Mutating a minibinder against ribosomal RNA large subunit methyltransferase H

The target, bacterial ribosomal RNA large subunit methyltransferase H: MRMQLLMIGKTRRPEMRAIIDDYVNRIRRSCAIEILEVRDAEAALKKLEANRAATAILLDADGRSFDSNAFAKWLGELRDRGTRQVIFICGNADGFPESLRERVSQRISLSAMTLSHELVRAVLAEQIYRAFAILSGSPYPK

The starting binder, 89 residues long: GREEKIAEVLKKYAGVVAEFGKNGAIKTLSADAEYLTEEQEKNYQLFRDIFMEVFNEAIENGEEPTDEVQADLNYKVVERLEKEVKARQ

Modelled complex:
């Protein structure tokens, strides 16, 4: 299984970039993962059209809610079903246009509270790392 | 150096700009133009396939994902991408 964090717009805050990079490096012990930044939602759609076999998921406040154990279980089920590619689509401050929402039916929410879009990206990276630690039975480093 | 080669090949064939961290590891890729051409899109997908193969092999071999190891793997991926793209001509 491989992963992509498909980010609509750059992560501009250096502290958020540092957190995201650290967790992505740690995830690479368990899974091939890359960050791809695209300019806008149309560019994201082009990437999805070029990779129709991928499981695409929107990070959306209206999406399915998880605690960390449920998220890890869900990610493990995707892997166990033989999912080859997972694409997490992270929005900018303006959210997602209808064209993208129509193309991508799976939506998840990482918090019942409203988070800034750059903080959502950092939380996603941390929760993916935590999920692989849970799935492997390894201690989660602080 | 190797960073310049990685940046050149990725931009030329796949239309993406690499942002590098310490020791030349790729941290983030960004689309260079608003949209990629069909050929650039195919080459980007080829890059992703090679990336998956090279990085998953390193994981299976227990390699520590230090910035230096990642830089070496990224260079291997890009070198193979260029070779495969040129072989199609």

The binder's second strand pairs with the target's backbone at I35 and E37. Its second helix lies across the target's sheet, while its third helix and the preceding loop meet the target helix carrying N25, R28 and R29. Every structure here, and every gain, loss or tie, is computed rather than measured.

Each round mutates the incumbent, the best binder so far.

1. Q: F47, in the binder's second helix, only grazes target E34. If we mutate F to Y at position 47, should we expect improvement?

A: Yes, a large one is predicted, and Y47 joins the incumbent. It still only grazes target E34, and binder K27 now sits near the like-charged target R17, so the contacts do not explain the gain.

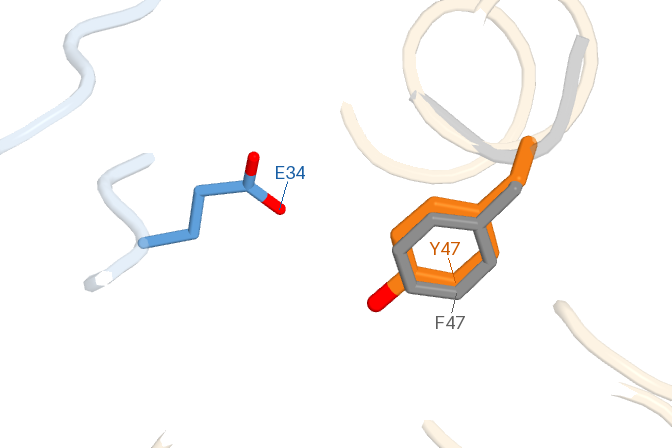
F to Y at position 47 beside target E34, with the old side chain gray, the new one orange and target residues blue. In every panel, a dashed line is a polar contact in that particular model; the discussion ignores those that don't recur across predictions.

2. Q: Binder Q70, in the third helix, hydrogen-bonds to target N25 and R28. Is Q to L at position 70 worth pursuing?

A: No, predicted binding is far worse, and no reliable complex emerges. Leucine's side chain cannot make either hydrogen bond, which probably loosens this end of the interface.

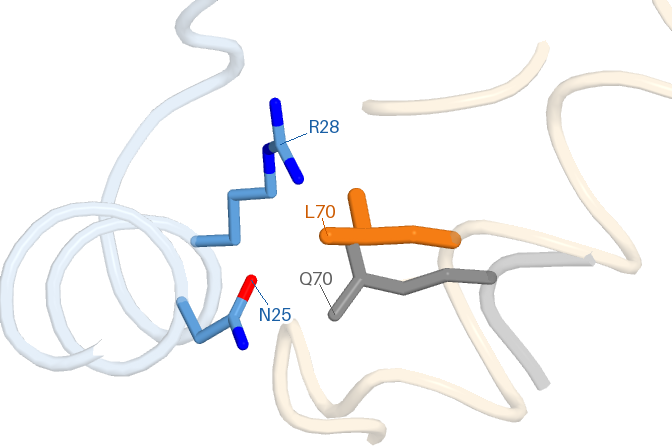
Q to L at position 70, overlaid on the incumbent's pose, with target N25 and R28.

3. Q: In the binder's second helix, D49 forms a salt bridge with target R2, F55 rests against target R28 and A32, and I59 covers target R28 through C31. Gain, loss or no change from D to L at position 49, F to D at 55 and I to V at 59?

A: A large predicted loss, with no dependable placement on the target. Giving up a salt bridge and nonpolar surface together is a plausible cause, but no single mutation can be blamed.

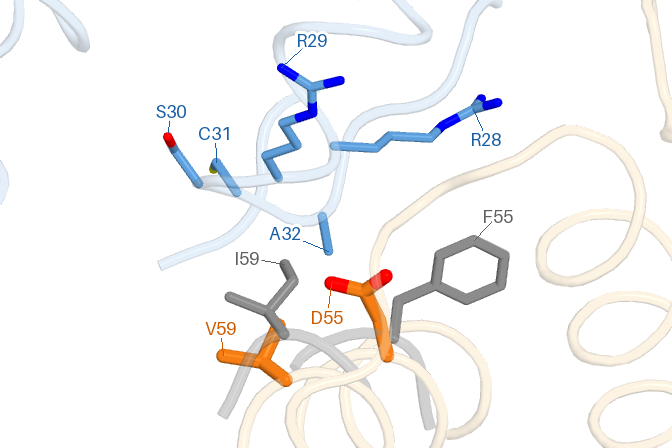
I to V at position 59 and F to D at 55, overlaid on the incumbent's pose, with target R28 through A32.

4. Q: In the binder's second strand, T28 lies against target I35 and E37, and L29 pairs with their backbone. Binder loop residue L36 brushes target K47. How do T to Y at position 28, L to H at 29 and L to W at 36 change binding?

A: They erode predicted binding severely, leaving the pose uncertain. The bulkier side chains may disturb the strand pairing, though their effects cannot be separated.

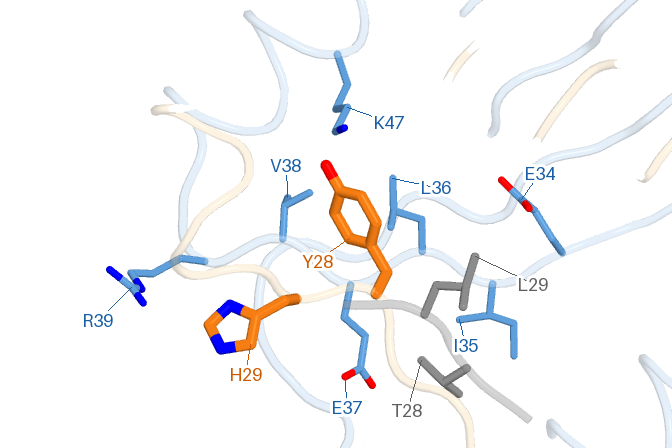
T to Y at position 28 and L to H at 29, overlaid on the incumbent's pose, with target E34 through R39 and K47.

5. Q: Binder Q70 hydrogen-bonds to target N25 and R28. Good or bad for binding: Q to E at position 70?

A: Very bad, by prediction, and no trustworthy pose results. Glutamate has glutamine's shape but lacks its hydrogen-bond donor, so the neutral amide may be what matters.

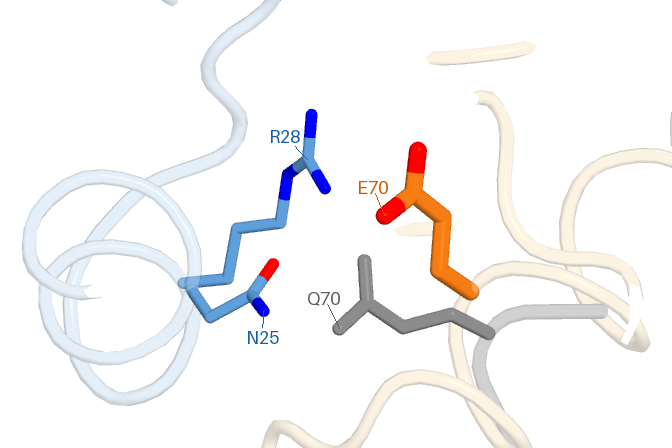
Q to E at position 70, overlaid on the incumbent's pose, with target N25 and R28.

6. Q: Binder loop residue E64 makes a salt bridge with target R29. Should we expect E to R at position 64 to improve the binder?

A: No, expect a steep decline. R64 scarcely reaches target R29, binder F51 loses target I33, and binder I59 loses target R29 and S30. Turning attraction into repulsion likely disturbs the neighboring packing too.

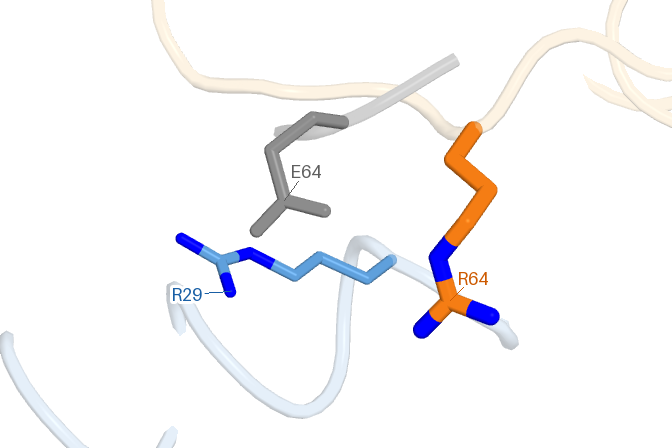
E to R at position 64, with target R29.

7. Q: I26, in the binder's second strand, has only glancing contact with target R28. Is I to E at position 26 worth pursuing?

A: No, it is predicted to bind far worse, with no convincing pose. So faint a contact does not explain this. Isoleucine favors strands and may support the binder's own fold.

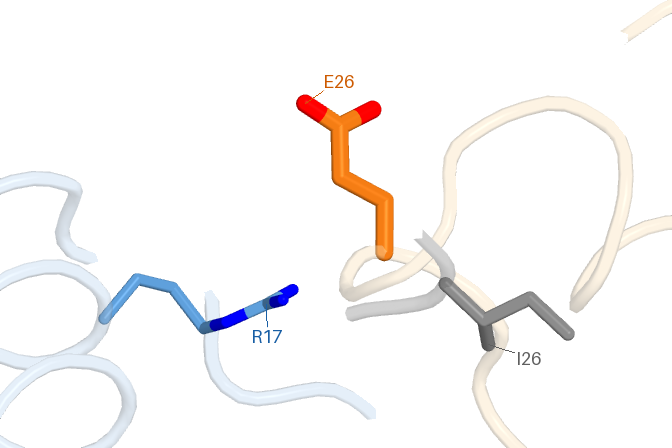
I to E at position 26, overlaid on the incumbent's pose, with target R17.

8. Q: R48, in the binder's second helix, forms a salt bridge with target E34 and hydrogen-bonds to target Q85. It also lies against target Q4 and the like-charged R2, with a backbone hydrogen bond to the latter. Gain, loss or no change from R to L at position 48?

A: A predicted gain, and L48 is carried forward. It keeps only the packing against target R2, while binder M52 picks up target M1 and binder K27 is no longer near target R17. Relief from repulsion probably outweighs the lost polar bonds.

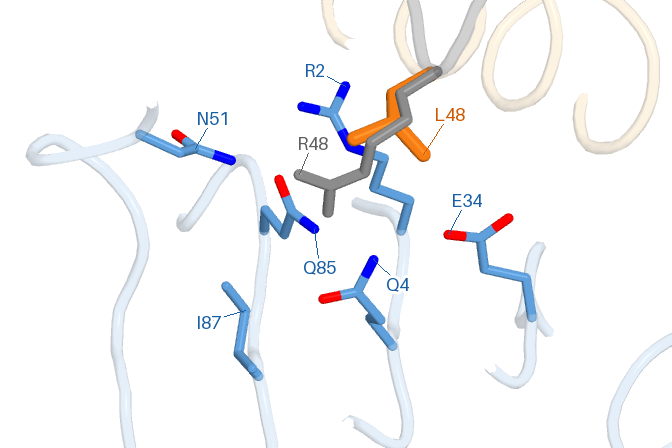
R to L at position 48, with target residues including R2, Q4, E34 and Q85.

9. Q: E19, in the binder's first strand, makes salt bridges with target K10 and R17. Binder L48 touches target R2, and binder M52, one helical turn along, touches target M1, R2 and R84. What do E to D at position 19, L to M at 48 and M to A at 52 do to binding?

A: They leave predicted binding about as it is, so the incumbent stays. D19 keeps only the bridge to target R17. M48 and A52 both touch target R2, and M48 adds a backbone hydrogen bond to it. Methionine may be a fair substitute for leucine, although offsetting effects are possible.

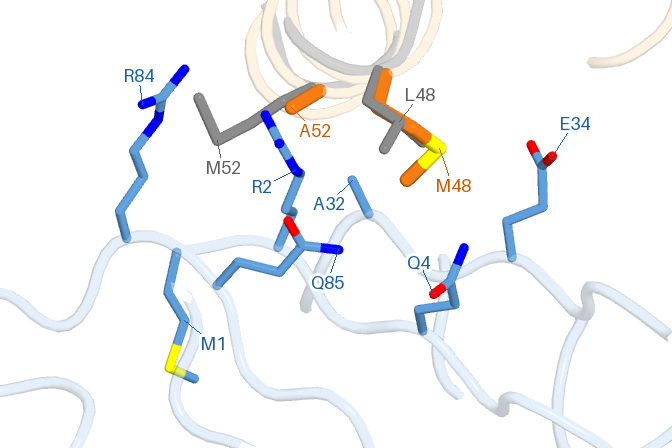
L to M at position 48 and M to A at 52, with target residues including M1, R2, E34 and R84.

10. Q: Binder loop residue Y35 leans on target K46. In the binder's second helix, E41 makes a salt bridge with target K47 and touches target A50, and N56 hydrogen-bonds to the backbone of target M1 and A32. Good or bad: Y to D at position 35, E to Q at 41 and N to E at 56?

A: Neither, by prediction, and none is kept. D35 has no stable contact, Q41 only skims target K46 and A50, and E56 retains the bond to target M1. The lost contacts may matter little, or the added negative charge may compensate on this basic surface.

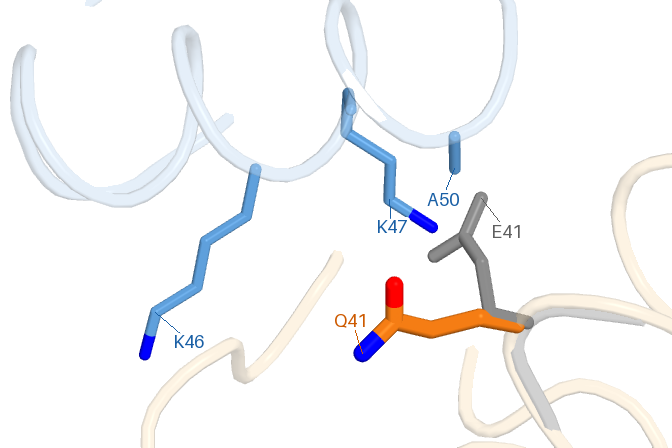
E to Q at position 41, with target K46, K47 and A50.

11. Q: Binder E19 pairs with target K10 and R17. If we introduce E to D at position 19 alone, should the binder improve?

A: No, expect no meaningful change, and E19 stays. The shorter D19 hardly reaches target R17, and binder T28 loses its hydrogen bond to that arginine, suggesting that these links contribute little.

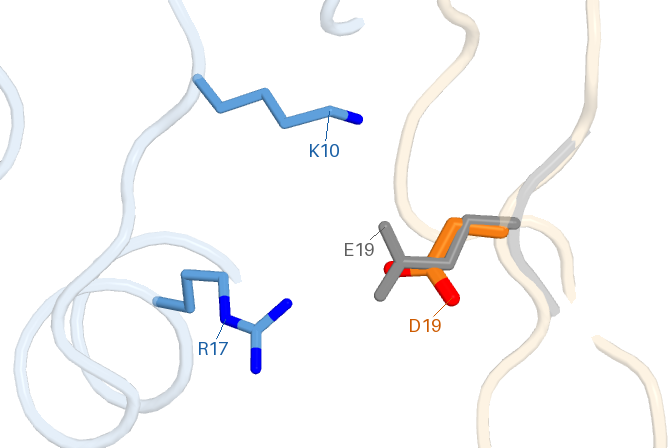
E to D at position 19, with target K10 and R17.

12. Q: Binder L48 sits against target R2. Is L to A at position 48 worth pursuing?

A: No, predicted binding is worse. A48 still touches target R2, and binder Y47 even gains a hydrogen bond to target E34. A methyl group probably fills this space less well than leucine or methionine does.

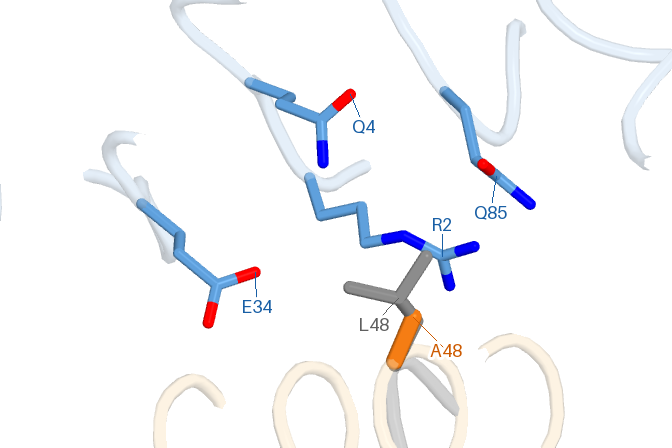
L to A at position 48, with target R2, Q4, E34 and Q85.

13. Q: Binder M52 contacts target M1, R2 and R84. Gain, loss or no change from M to A at position 52 alone?

A: No appreciable change is predicted, so the incumbent stands. A52 touches only target R2, which suggests that methionine's extra packing adds little.

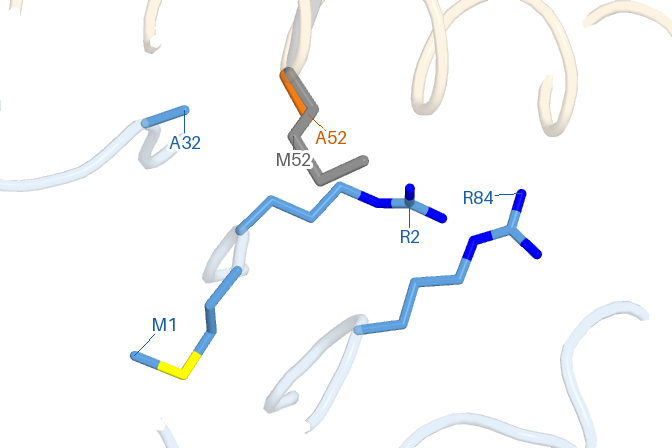
M to A at position 52, with target M1, R2, A32 and R84.

14. Q: Binder Y47 just brushes target E34. How does Y to W at position 47 change binding?

A: It sharply erodes predicted binding. W47 presses against target E34, and binder I26 gains a backbone hydrogen bond to target R28. However, binder F55 loses target R28, and binder T28 loses its bond to target R17. The larger ring may shift how the binder sits.

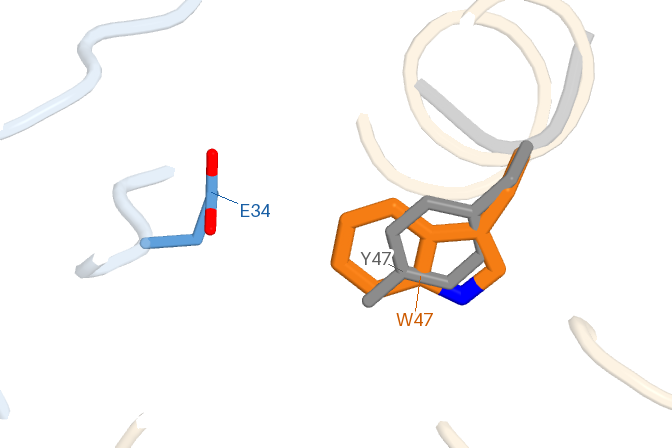
Y to W at position 47, with target E34.

15. Q: With L48 in the incumbent, binder Q70 still bonds to target N25 and R28. Good or bad in this setting: Q to E at position 70?

A: Bad, as predicted binding falls. This time E70 is modelled in a salt bridge with target R28, but the bond to target N25 is gone and binder K27 nears target R17. The charge pair apparently cannot replace the amide's two hydrogen bonds.

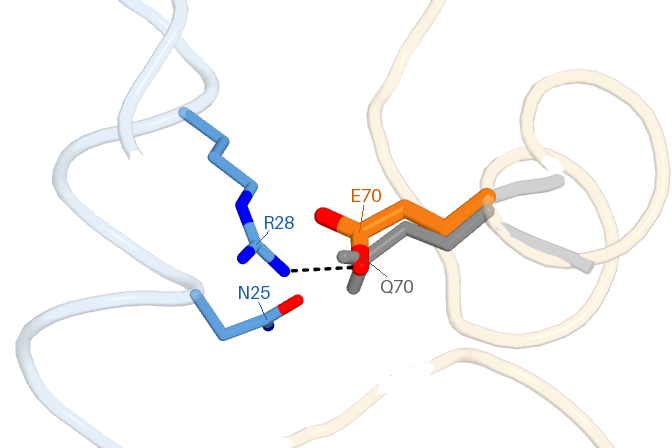
Q to E at position 70, with target N25 and R28.

16. Q: Binder F55 rests on target R28 and A32. Should we expect improvement from F to Y at position 55?

A: No, expect about the same binding, and F55 stays. Y55 meets the same two residues, so the ring probably does the work and the hydroxyl adds little.

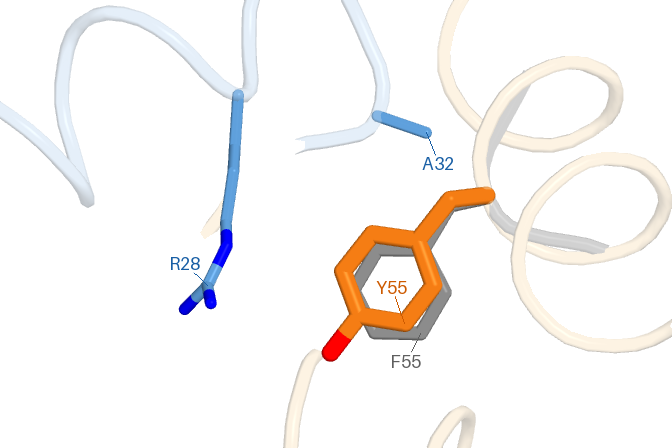
F to Y at position 55, with target R28 and A32.

17. Q: S30, in the binder's second strand, grazes target L36 and E37. Binder L36 grazes target K47, and binder M52 lies against target M1, R2 and R84. Is a variant with S to Y at position 30, L to Q at 36 and M to E at 52 worth pursuing?

A: Yes, it is predicted to bind better and becomes the incumbent. Y30 replaces binder T28 against target E37, and Q36 hydrogen-bonds to target K47. E52 keeps methionine's contacts while adding salt bridges to target R2 and R84 and a hydrogen bond to the backbone of target M1. An acid plausibly suits those arginines, but the credit belongs to the three mutations together.

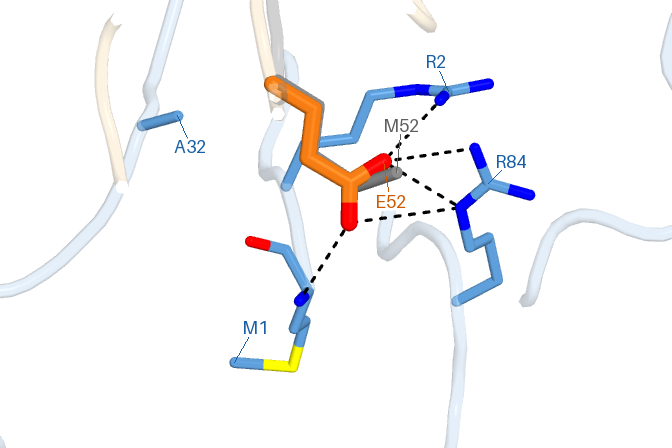
M to E at position 52, with target M1, R2, A32 and R84.

The best design overall is the incumbent after round 17: GREEKIAEVLKKYAGVVAEFGKNGAIKTLYADAEYQTEEQEKNYQLYLDIFEEVFNEAIENGEEPTDEVQADLNYKVVERLEKEVKARQ

It differs from the start by Y30, Q36, Y47, L48 and E52. Its predicted binding is far better, and its interface is modelled with confidence.

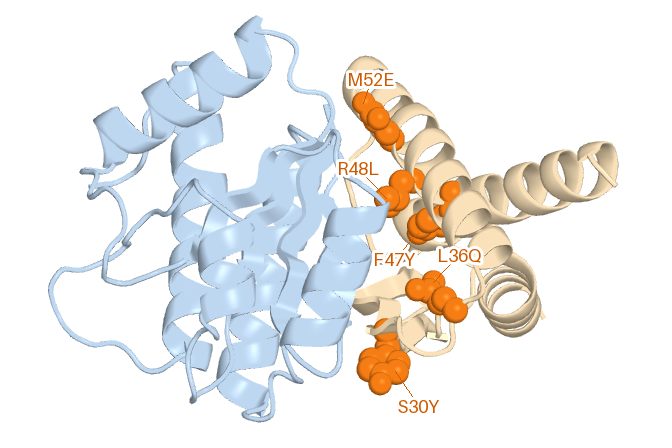
The whole final complex, with the target pale blue, the binder pale orange and side chains that differ from the start as orange spheres.

What does this target want from a binder? The predictions favor a strand that pairs with target I35 and E37 through binder L29 and A31, beside a helix that lays Y44, F51, F55 and I59 against the target. At the target's N25, R28 and R29, they favor a neutral amide at binder position 70 and an acid at 64. Near target R2 and R84, they favor a sizeable nonpolar side chain at binder position 48, with acids at 49 and 52, although neither acid is tested alone. Binder Y30 and Q36 likewise have support only in combination. Tyrosine is the best of the three rings tried at binder position 47, while 55 accepts F or Y.

The predictions disfavor, on the binder, arginine at 48 or 64 facing the target's arginines, alanine at 48, tryptophan at 47, leucine or glutamate at 70, and glutamate at 26. They also disfavor the combined bulky mutations at 28, 29 and 36, and the joint loss of D49, F55 and I59.